Researcher: The target site poses a mixed chemical problem. Greasy and aromatic side chains sit beside basic ones, with an acidic residue at one edge, so a binder has to bury apolar surface and also satisfy charge. The target is a TfoX N-terminal domain-containing protein, and the binder is a small helical minibinder.
Target sequence: MRDIMKYYSDDEMKHLRTTFEETVLHWPQVSTKMMFGCPCYQVNGRLFAFLVTNGLVITQLDKADREALSNQHQTTFFQAGKKIVRGWVRLSTNNKKDLDRLMPYVRKGYESALRKE
Starting binder: NPLLAGMDKDEEIMVLLQMQYRTYQRIIRIRREYGDSPRARRAVRRLRRILRYLERLFDEVDN

This is the structural model for those sequences.
């Protein structure tokens, strides 16, 4: 039985987190804070993305963008224990090139969250 | 559950994730500081009951 729930290891993700934040924190009205052990990124208080070990989760993509993303990349939905959180798209990434390919979709999630004012 | 009433689904999931994470961290701290004493075992059992309750709340959230 696992008594420890850990979605994110900074030791493993530090270089990718730095690269991700160099782009995302320059976007208007973006803030970051640690939530449930993960670096989370919000615009006007709305979560649009967070990092997990060897991965990235985008939470604000509309259906069309999720379908487009899944046609080009292997995607899953984020799992909170046994609960599948449909709409929270998880993508594996462990290097800068893979991360850079995903950043247009992170931008789309950010823009979607920004428009929900 | 009245604690979550009025939240959208993403907010509910975030709150439950944070509560679950905090509960796991409390278990880790108790074991690190007090080992496997009878008092520590009782505290961990109570916290595991909270984790089981949170799991049921997760199952009830609409996606």
């Amino acid at each position: 039985m696992r008594d420890i729930m850990k979605y994110y290891s900074d030791d493993e993700m530090k270089h990718l987190r730095t690269t991700f934040e160099e782009t995302v924190l320059h976007w208007p009205q973006v803030s970051t804070k640690m939530m449930f052990g993960c670096p989370c990124y919000q615009v006007n208080g709305r979560l649009f993305a967070f990092l997990v070990t060897n991965g990235l989760v985008i939470t604000q993509l509309d259906k069309a963008d999720r379908e487009a993303l899944s046609n080009q990349h292997q995607t899953t939905f984020f799992q909170a224990g046994k609960k599948i959180v449909r709409g929270w798209v998880r993508l594996s990434t462990n290097n800068k090139k893979d991360l850079d390919r995903l950043m247009p979709y992170v931008r789309k999630g950010y823009e979607s969250a920004l428009r929900k004012e | 559950n009245p604690l979550l009433a009025g939240m959208d689904k993403d907010e509910e999931i975030m709150v439950l994730l944070q509560m679950q994470y905090r509960t796991y961290q409390r278990i880790i701290r108790i074991r690190r500081e007090y080992g496997d004493s009878p008092r520590a075992r009782r505290a961990v059992r109570r916290l595991r009951r909270i984790l089981r309750y949170l799991e049921r709340l997760f199952d009830e959230v609409d996606n």

Modeller: Everything I say about structures and outcomes is computed by a structural model; it is likely, but nobody has measured it. In the starting pose, the binder's first helix lays Met14, Leu17 and Tyr21 over the target's Met35, Phe36 and Trp88. Binder Arg31 and Arg48 form salt bridges with the target's Asp3, and binder Phe58 packs against the target's Ala80 and Lys83.

Researcher: Does the binder grip the target better with arginine 31 to lysine?

Modeller: No, worse, by prediction. Arg31, on the first helix, has a salt bridge with the target's Asp3, while Lys31 makes no steady contact. Binder Gln20 also loses its packing on the target's Met5. Lysine keeps the positive charge, so charge alone is probably not enough here. The starting design stays the best design so far.

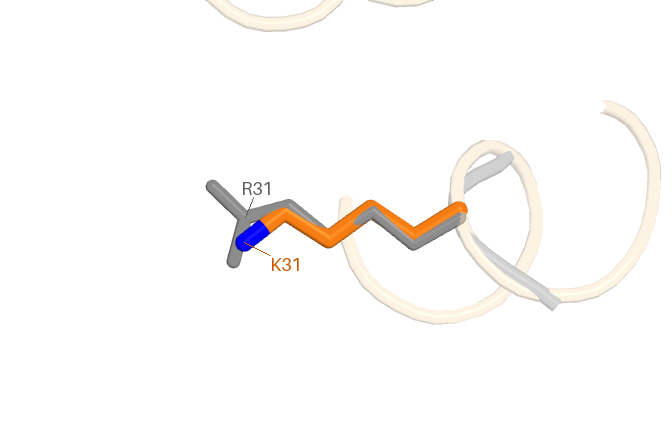
Close-up of arginine 31 to lysine, old side chain gray and new one orange, with the old binder laid onto the new pose and no target residue (blue elsewhere) close enough to be drawn. Each close-up shows one of several predicted models, with close polar atoms joined by dashes; a bond that most other predictions lack is treated as absent in the text.

Researcher: Would glutamine 18 to glutamate tighten or loosen the grip on the target?

Modeller: Tighten it, the model predicts. Gln18 hydrogen-bonds to the backbone of the target's Phe36. Glu18 keeps that bond and adds packing on the target's Met35, while the backbone of binder Asp59 gains a hydrogen bond to the target's Lys83. The two side chains are nearly the same size, so the added negative charge probably matters, although Glu18 touches no basic residue directly. This edit is carried forward.

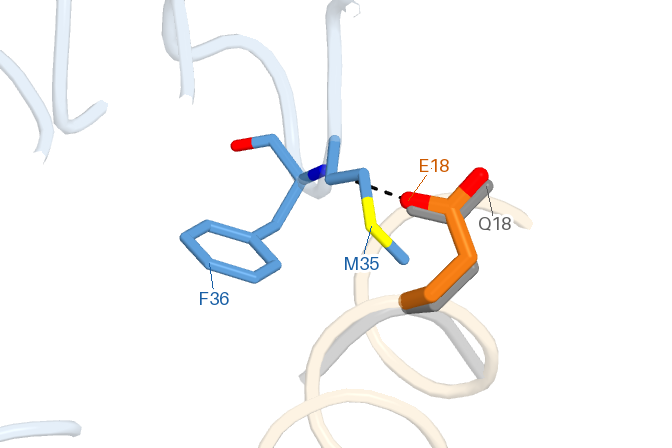
Close-up of glutamine 18 to glutamate, with the target's Met35 and Phe36.

Researcher: Is the methionine 14 to glutamate variant worth synthesizing if my goal is tighter binding?

Modeller: Probably not; predicted binding looks unchanged. Met14 packs on the target's Met35, Phe36, Leu47 and Trp88, and Glu14 keeps only Leu47 and Trp88. Binder Tyr24 also loses a hydrogen bond to the backbone of the target's Arg2, and binder Arg31 and Arg48 now sit near that like-charged residue. Those changes look unfavorable, so the contacts don't explain the even result. The edit is not kept.

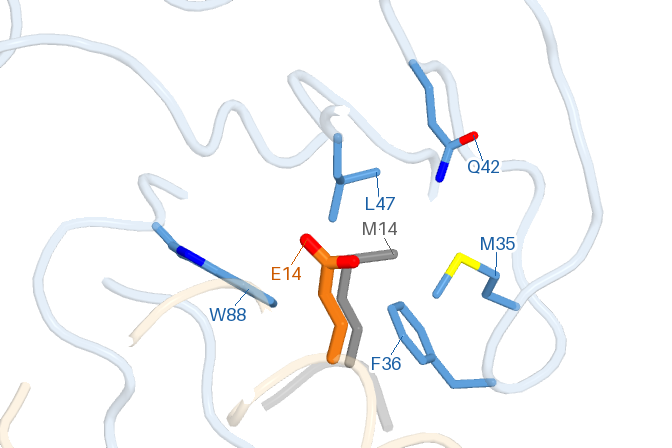
Close-up of methionine 14 to glutamate, with the target's Met35, Phe36, Gln42, Leu47 and Trp88.

Researcher: Is binding to the target preserved with glutamate 12 to glutamine?

Modeller: No, it's predicted to be greatly reduced. Residue 12 has no steady target contact before or after, yet the whole pose shifts. Binder Asp8 gives up its salt bridge with the target's Arg46 and merely packs there, Ile13 leaves the target's Val85, and Met14 leaves Leu47. Asp10 gains contacts with the target's Leu47 and Thr59. Nothing at position 12 itself accounts for so large a drop. The best design so far still has Glu12.

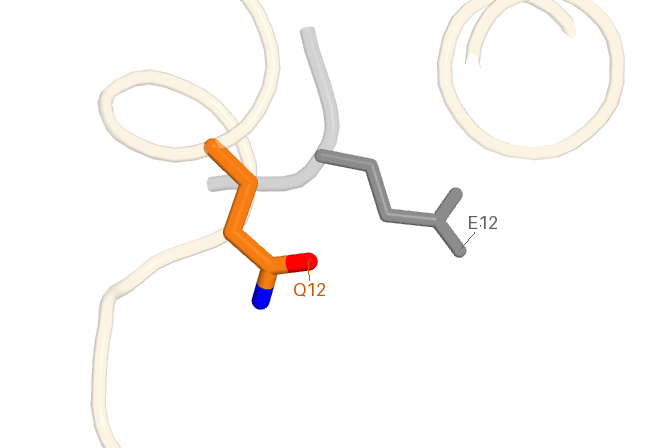
Close-up of glutamate 12 to glutamine, with no target residue close enough to be drawn.

Researcher: Good or bad for binding: methionine 14 to phenylalanine together with tyrosine 24 to phenylalanine?

Modeller: Bad, and by a wide predicted margin. Phe14 still packs on the target's Met35, Phe36 and Trp88, and trades Leu47 for Cys40 and Phe50. Phe24 loses everything Tyr24 had: packing on the target's Met5 and a hydrogen bond to the backbone of Arg2. The pose shifts, and binder Leu17 comes away from the target's Phe36 and Trp88. The bulkier ring at 14 may be what disturbs the packing, but the pair can't be separated. Neither edit is kept.

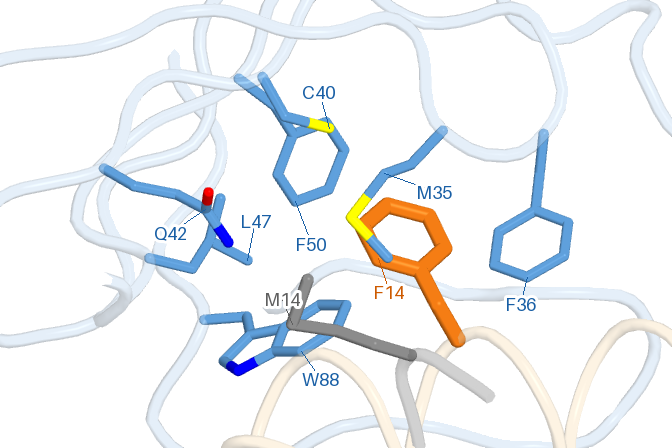
Close-up of methionine 14 to phenylalanine, with the target's Met35, Phe36, Cys40, Gln42, Leu47, Phe50 and Trp88.

Researcher: Does tyrosine 21 to tryptophan tend to improve or spoil binding to the target?

Modeller: It seems to do neither, in the predictions. Tyr21 packs on the target's Phe36 and Gly37; Trp21 keeps both and adds Met5. Both are large aromatics, which probably explains why they serve about equally well. Tyr21 stays.

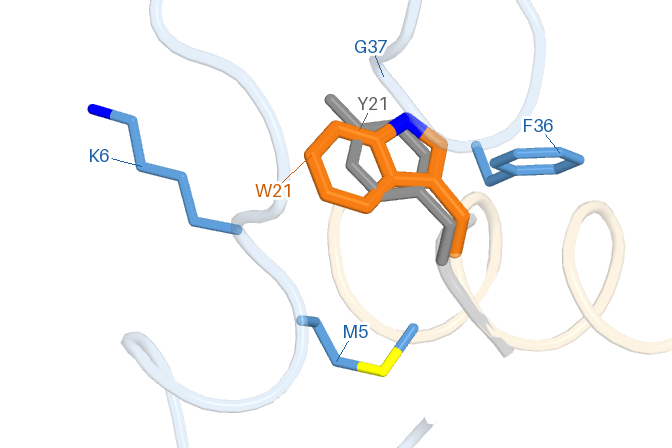
Close-up of tyrosine 21 to tryptophan, with the target's Met5, Lys6, Phe36 and Gly37.

Researcher: Does the binder do better with leucine 17 to arginine, glutamate 18 to serine and phenylalanine 58 to methionine?

Modeller: No, far worse, by prediction. Leu17 packs on the target's Phe36 and Trp88. Arg17 loses Trp88, though it reaches Met5, Tyr7 and Ala80 and hydrogen-bonds to Tyr7. Ser18 drops the hydrogen bond to the Phe36 backbone and makes only slight contact, while Met58 keeps Phe58's packing on Ala80 and Lys83. Placing a charge at the greasy position 17 is a plausible cost, but the three edits aren't isolated. None is kept.

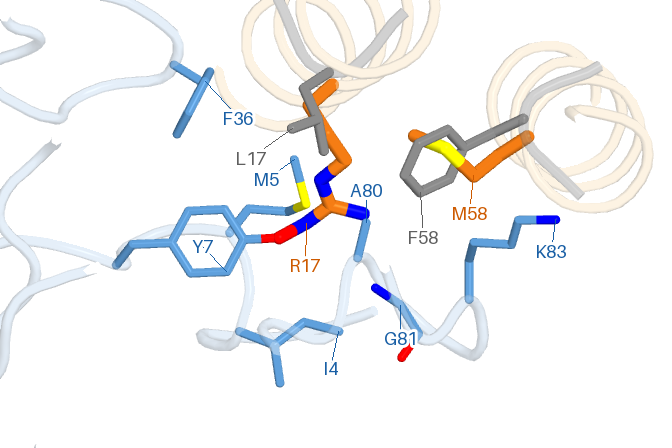
Close-up of leucine 17 to arginine and phenylalanine 58 to methionine, with the target's Ile4, Met5, Tyr7, Phe36, Ala80, Gly81 and Lys83.

Researcher: Would leucine 17 to tyrosine, glutamate 18 to valine and tyrosine 24 to isoleucine tighten or loosen the grip?

Modeller: Loosen it, severely, according to the model. It can't place this variant reliably on the target, so there are no new contacts to interpret. At risk are Leu17's packing, Glu18's hydrogen bond to the Phe36 backbone, and Tyr24's contacts with the target's Arg2 and Met5. Valine can't make a side-chain hydrogen bond, which may contribute. The best design so far is unchanged.

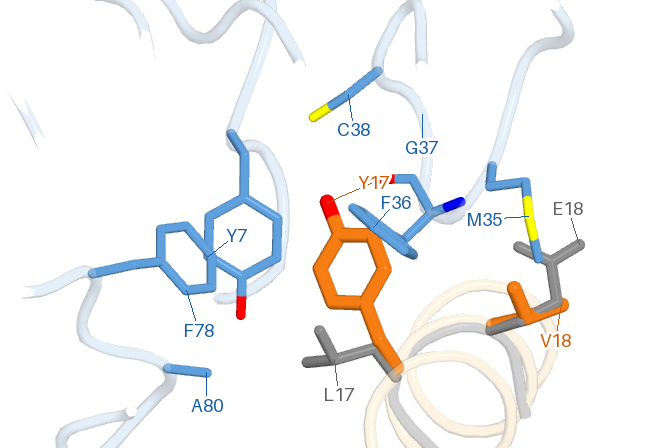
Close-up of leucine 17 to tyrosine and glutamate 18 to valine, laid onto the earlier design's pose, with the target's Tyr7, Met35, Phe36, Gly37, Cys38, Phe78 and Ala80.

Researcher: Is the variant with aspartate 10 to tryptophan, tyrosine 21 to isoleucine and arginine 31 to tyrosine worth synthesizing?

Modeller: No, it probably binds far worse. Asp10 hydrogen-bonds to the target's Gln60 and Trp88. Trp10 still packs on Trp88, adds Val85 and Gly87, and bonds to the Thr59 backbone. Ile21 keeps Phe36 but swaps Gly37 for Lys6 and Tyr7. Residue 31 has no steady contact either way in this background. Elsewhere, binder Asp8 loses its salt bridge with Arg46, and Tyr24 loses its contacts with Arg2 and Met5. Losing the acid at 10 may hurt beside a basic surface, but the trio leaves that open. All three are dropped.

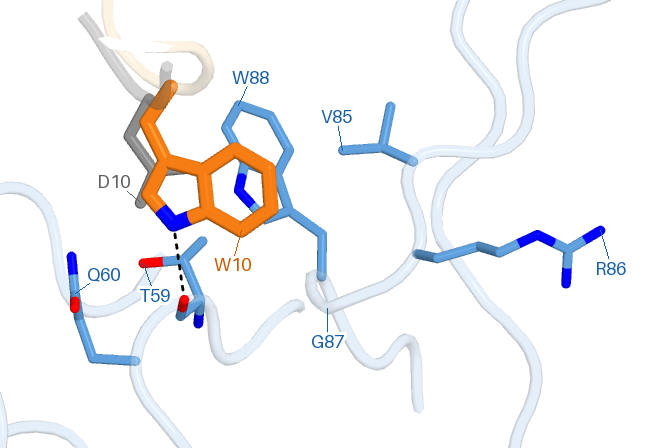
Close-up of aspartate 10 to tryptophan, with the target's Thr59, Gln60, Val85, Arg86, Gly87 and Trp88.

Researcher: Is binding preserved with isoleucine 28 to glycine and phenylalanine 58 to leucine?

Modeller: Preserved and improved, the model predicts. Residue 28 has no steady contact before or after. On the second helix, Leu58 gives up Ala80 but keeps packing on the target's Lys83, and its backbone adds a hydrogen bond there. Binder Leu17 now reaches Met5, Tyr24 reaches Ile4 and Ile27 reaches Asp3, though Asp8 loses Arg46. The smaller leucine may let the helices settle closer, but the credit can't be divided. Both edits are carried forward.

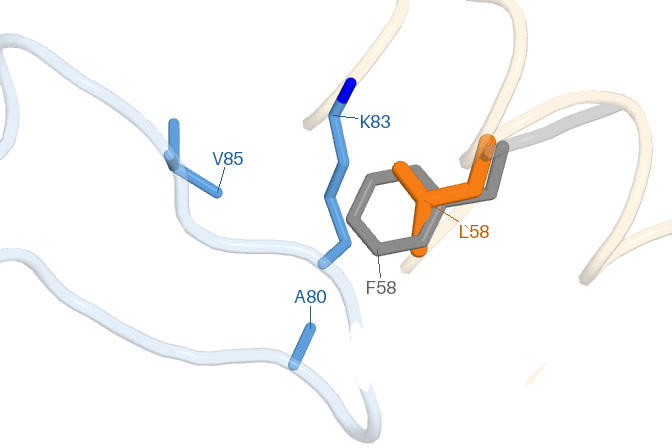
Close-up of phenylalanine 58 to leucine, with the target's Ala80, Lys83 and Val85.

Researcher: Good or bad for binding: glutamate 18 to glutamine with leucine 58 to phenylalanine?

Modeller: Bad, with a large predicted loss. Gln18 keeps the hydrogen bond to the Phe36 backbone. Phe58 packs on the target's Lys83 and Val85 but loses the backbone hydrogen bond to Lys83. The pose shifts, and binder Leu17 and Gln20 leave Met5 while Ile27 leaves Asp3. Losing the negative charge at 18 probably contributes, in line with the earlier glutamine-to-glutamate result, but position 58 changes too. Neither is kept.

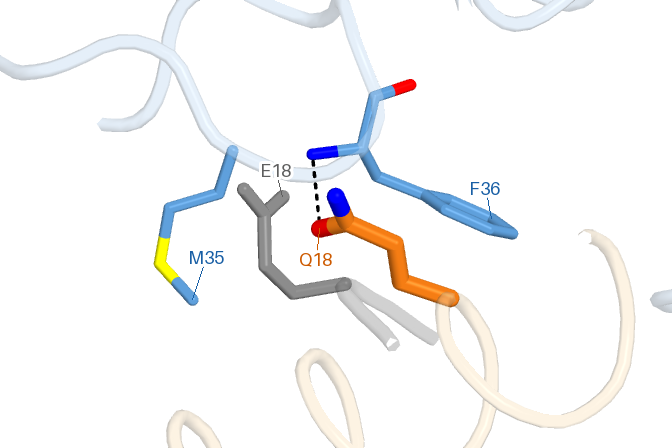
Close-up of glutamate 18 to glutamine, with the target's Met35 and Phe36.

Researcher: Do tyrosine 24 to histidine, leucine 58 to isoleucine and asparagine 63 to leucine improve or spoil binding?

Modeller: Together they tend to spoil it, by prediction. His24 keeps the target's Ile4 and Met5 but loses Asp3. Ile58 still packs on Lys83 without the backbone hydrogen bond. Asn63's side chain bonds to the backbone of Arg86; Leu63, being apolar, can't replace that and only grazes Lys83. That loss is a likely contributor, not a proven one. The best design so far stands.

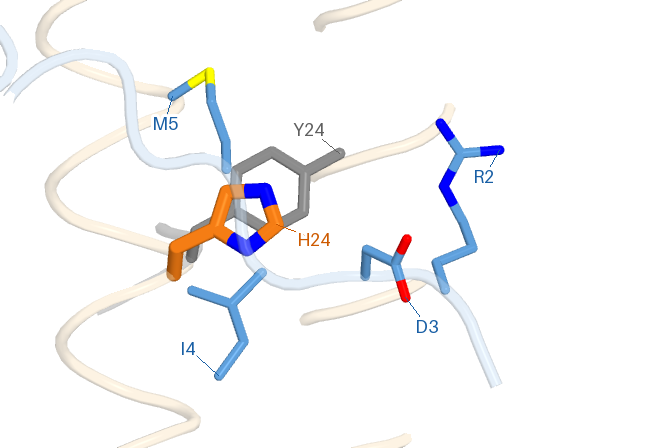
Close-up of tyrosine 24 to histidine, with the target's Arg2, Asp3, Ile4 and Met5.

Researcher: Does the binder bind better with aspartate 62 to glutamine?

Modeller: No, about the same, by prediction. Residue 62, near the end of the second helix, has no steady target contact with either side chain, which fits the flat result. Neighboring Asn63 gains a hydrogen bond to the backbone of the target's Ile84. The edit is not carried forward.

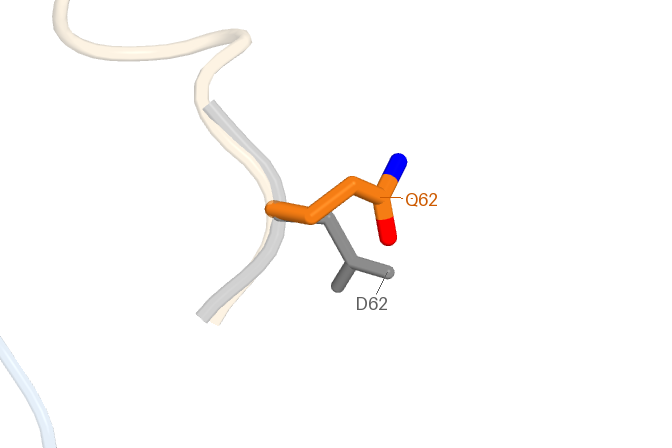
Close-up of aspartate 62 to glutamine, with no target residue close enough to be drawn.

Researcher: Would glutamine 20 to tyrosine, tyrosine 24 to histidine and arginine 48 to glutamine tighten or loosen the grip?

Modeller: Loosen it, by a large predicted margin. Tyr20 loses Gln20's packing on Met5, His24 has only slight contact with Asp3 and Ile4, and Gln48 loses Arg48's salt bridge with Asp3. The pose shifts, and the backbone hydrogen bond from binder Asp59 to Lys83 goes too. Neutral glutamine can't form a salt bridge, so that edit plausibly costs something, but the three aren't separated. None is kept.

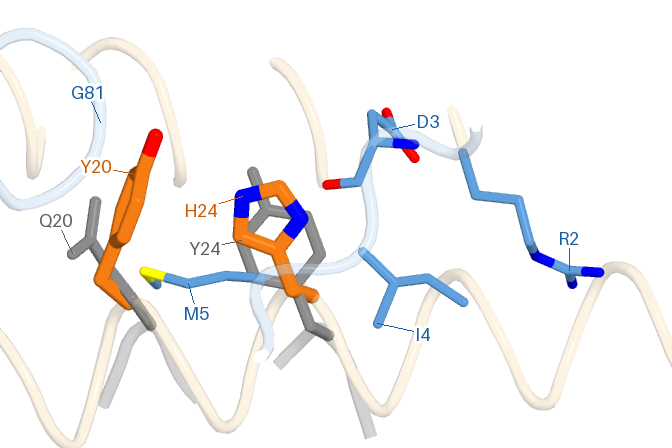
Close-up of tyrosine 24 to histidine and glutamine 20 to tyrosine, with the target's Arg2, Asp3, Ile4, Met5 and Gly81.

Researcher: Is tyrosine 21 to isoleucine, on its own, worth synthesizing?

Modeller: No, it probably binds worse. Tyr21 packs on the target's Met5, Phe36 and Gly37. Ile21 keeps the first two and swaps Gly37 for Tyr7, while Leu17 loses Met5 and Asp59 loses its backbone bond to Lys83. The missing aromatic ring is the likely reason, since tryptophan is predicted to hold its own here. Tyr21 stays.

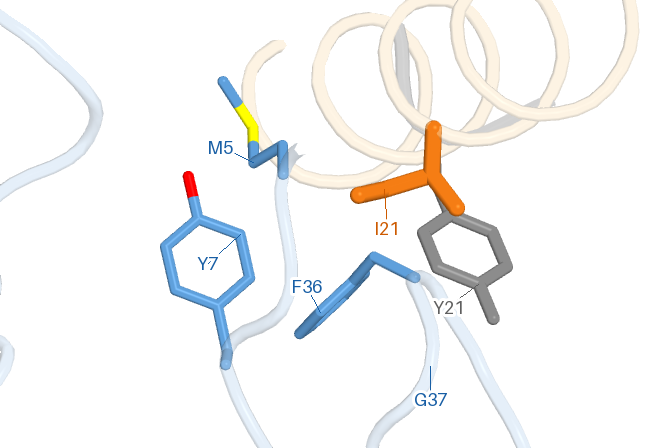
Close-up of tyrosine 21 to isoleucine, with the target's Met5, Tyr7, Phe36 and Gly37.

Researcher: Is binding preserved with leucine 17 to valine, tyrosine 24 to histidine and aspartate 62 to glutamine?

Modeller: Preserved and improved, the model predicts. Val17 keeps Phe36 and Trp88 and trades Met5 for Ala80. His24 hydrogen-bonds to the target's Asp3 and still packs on it and on Met5. Gln62 now bonds to the backbones of Ile84 and Arg86. The pose shifts: binder Asp8 pairs with Arg46, and Asp10 leaves Trp88 to pair with Arg46 and Lys116. Those new opposite-charge pairs probably help, but no single edit earns the credit. All three are carried forward.

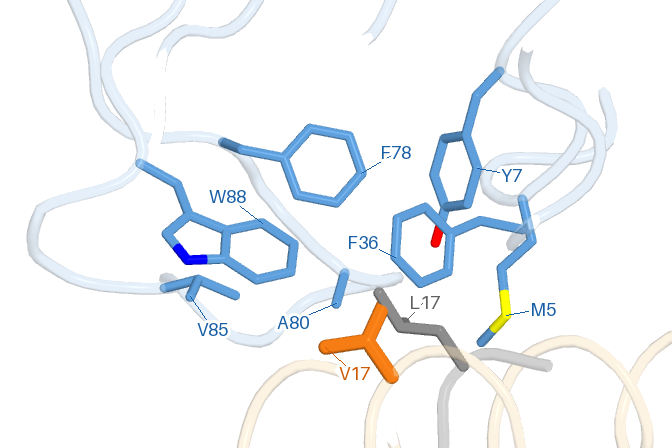
Close-up of leucine 17 to valine, with the target's Met5, Tyr7, Phe36, Phe78, Ala80, Val85 and Trp88.

Researcher: Which design ends up as the overall best?

Modeller: That one, predicted to bind far better than the start. It combines Val17, Glu18, His24, Gly28, Leu58 and Gln62.
Final binder: NPLLAGMDKDEEIMVLVEMQYRTHQRIGRIRREYGDSPRARRAVRRLRRILRYLERLLDEVQN

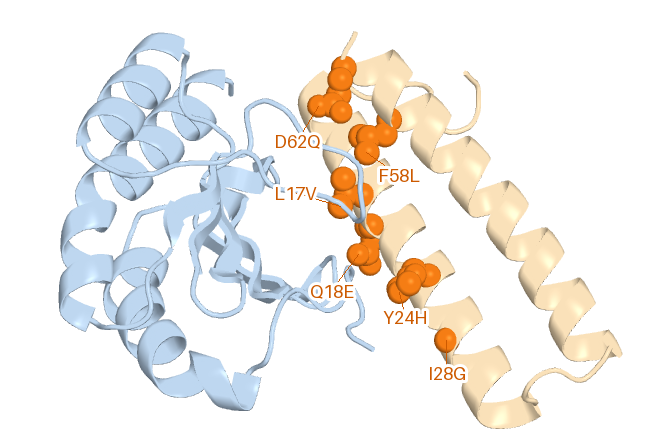
The whole final complex, target pale blue and binder pale orange, with side chains that differ from the start shown as orange spheres.

Researcher: So what does this target want from a binder?

Modeller: The predictions favor a first helix that sets a greasy and aromatic face against Met5, Phe36 and Trp88. Position 21 wants a large aromatic: tyrosine and tryptophan look equal, and isoleucine alone is worse. Position 17 seems to want a modest aliphatic side chain; arginine and tyrosine appear only in variants that fail badly, though always with other edits. Position 14 tolerates glutamate as well as methionine.

Position 18 favors glutamate, which beats glutamine in the one clean comparison. Keep the acids at 8 and 10 facing Arg46 and Lys116, and keep Glu12, whose loss is costly for reasons the contacts don't show.

The rest is less certain. Histidine at 24 can engage Asp3, but it appears in two losing combinations as well as the winning one. Leucine at 58 arrives with a gain, while phenylalanine and isoleucine there accompany losses. Glutamine at 62 is neutral alone and useful, perhaps, only once the pose lets it reach the backbones of Ile84 and Arg86.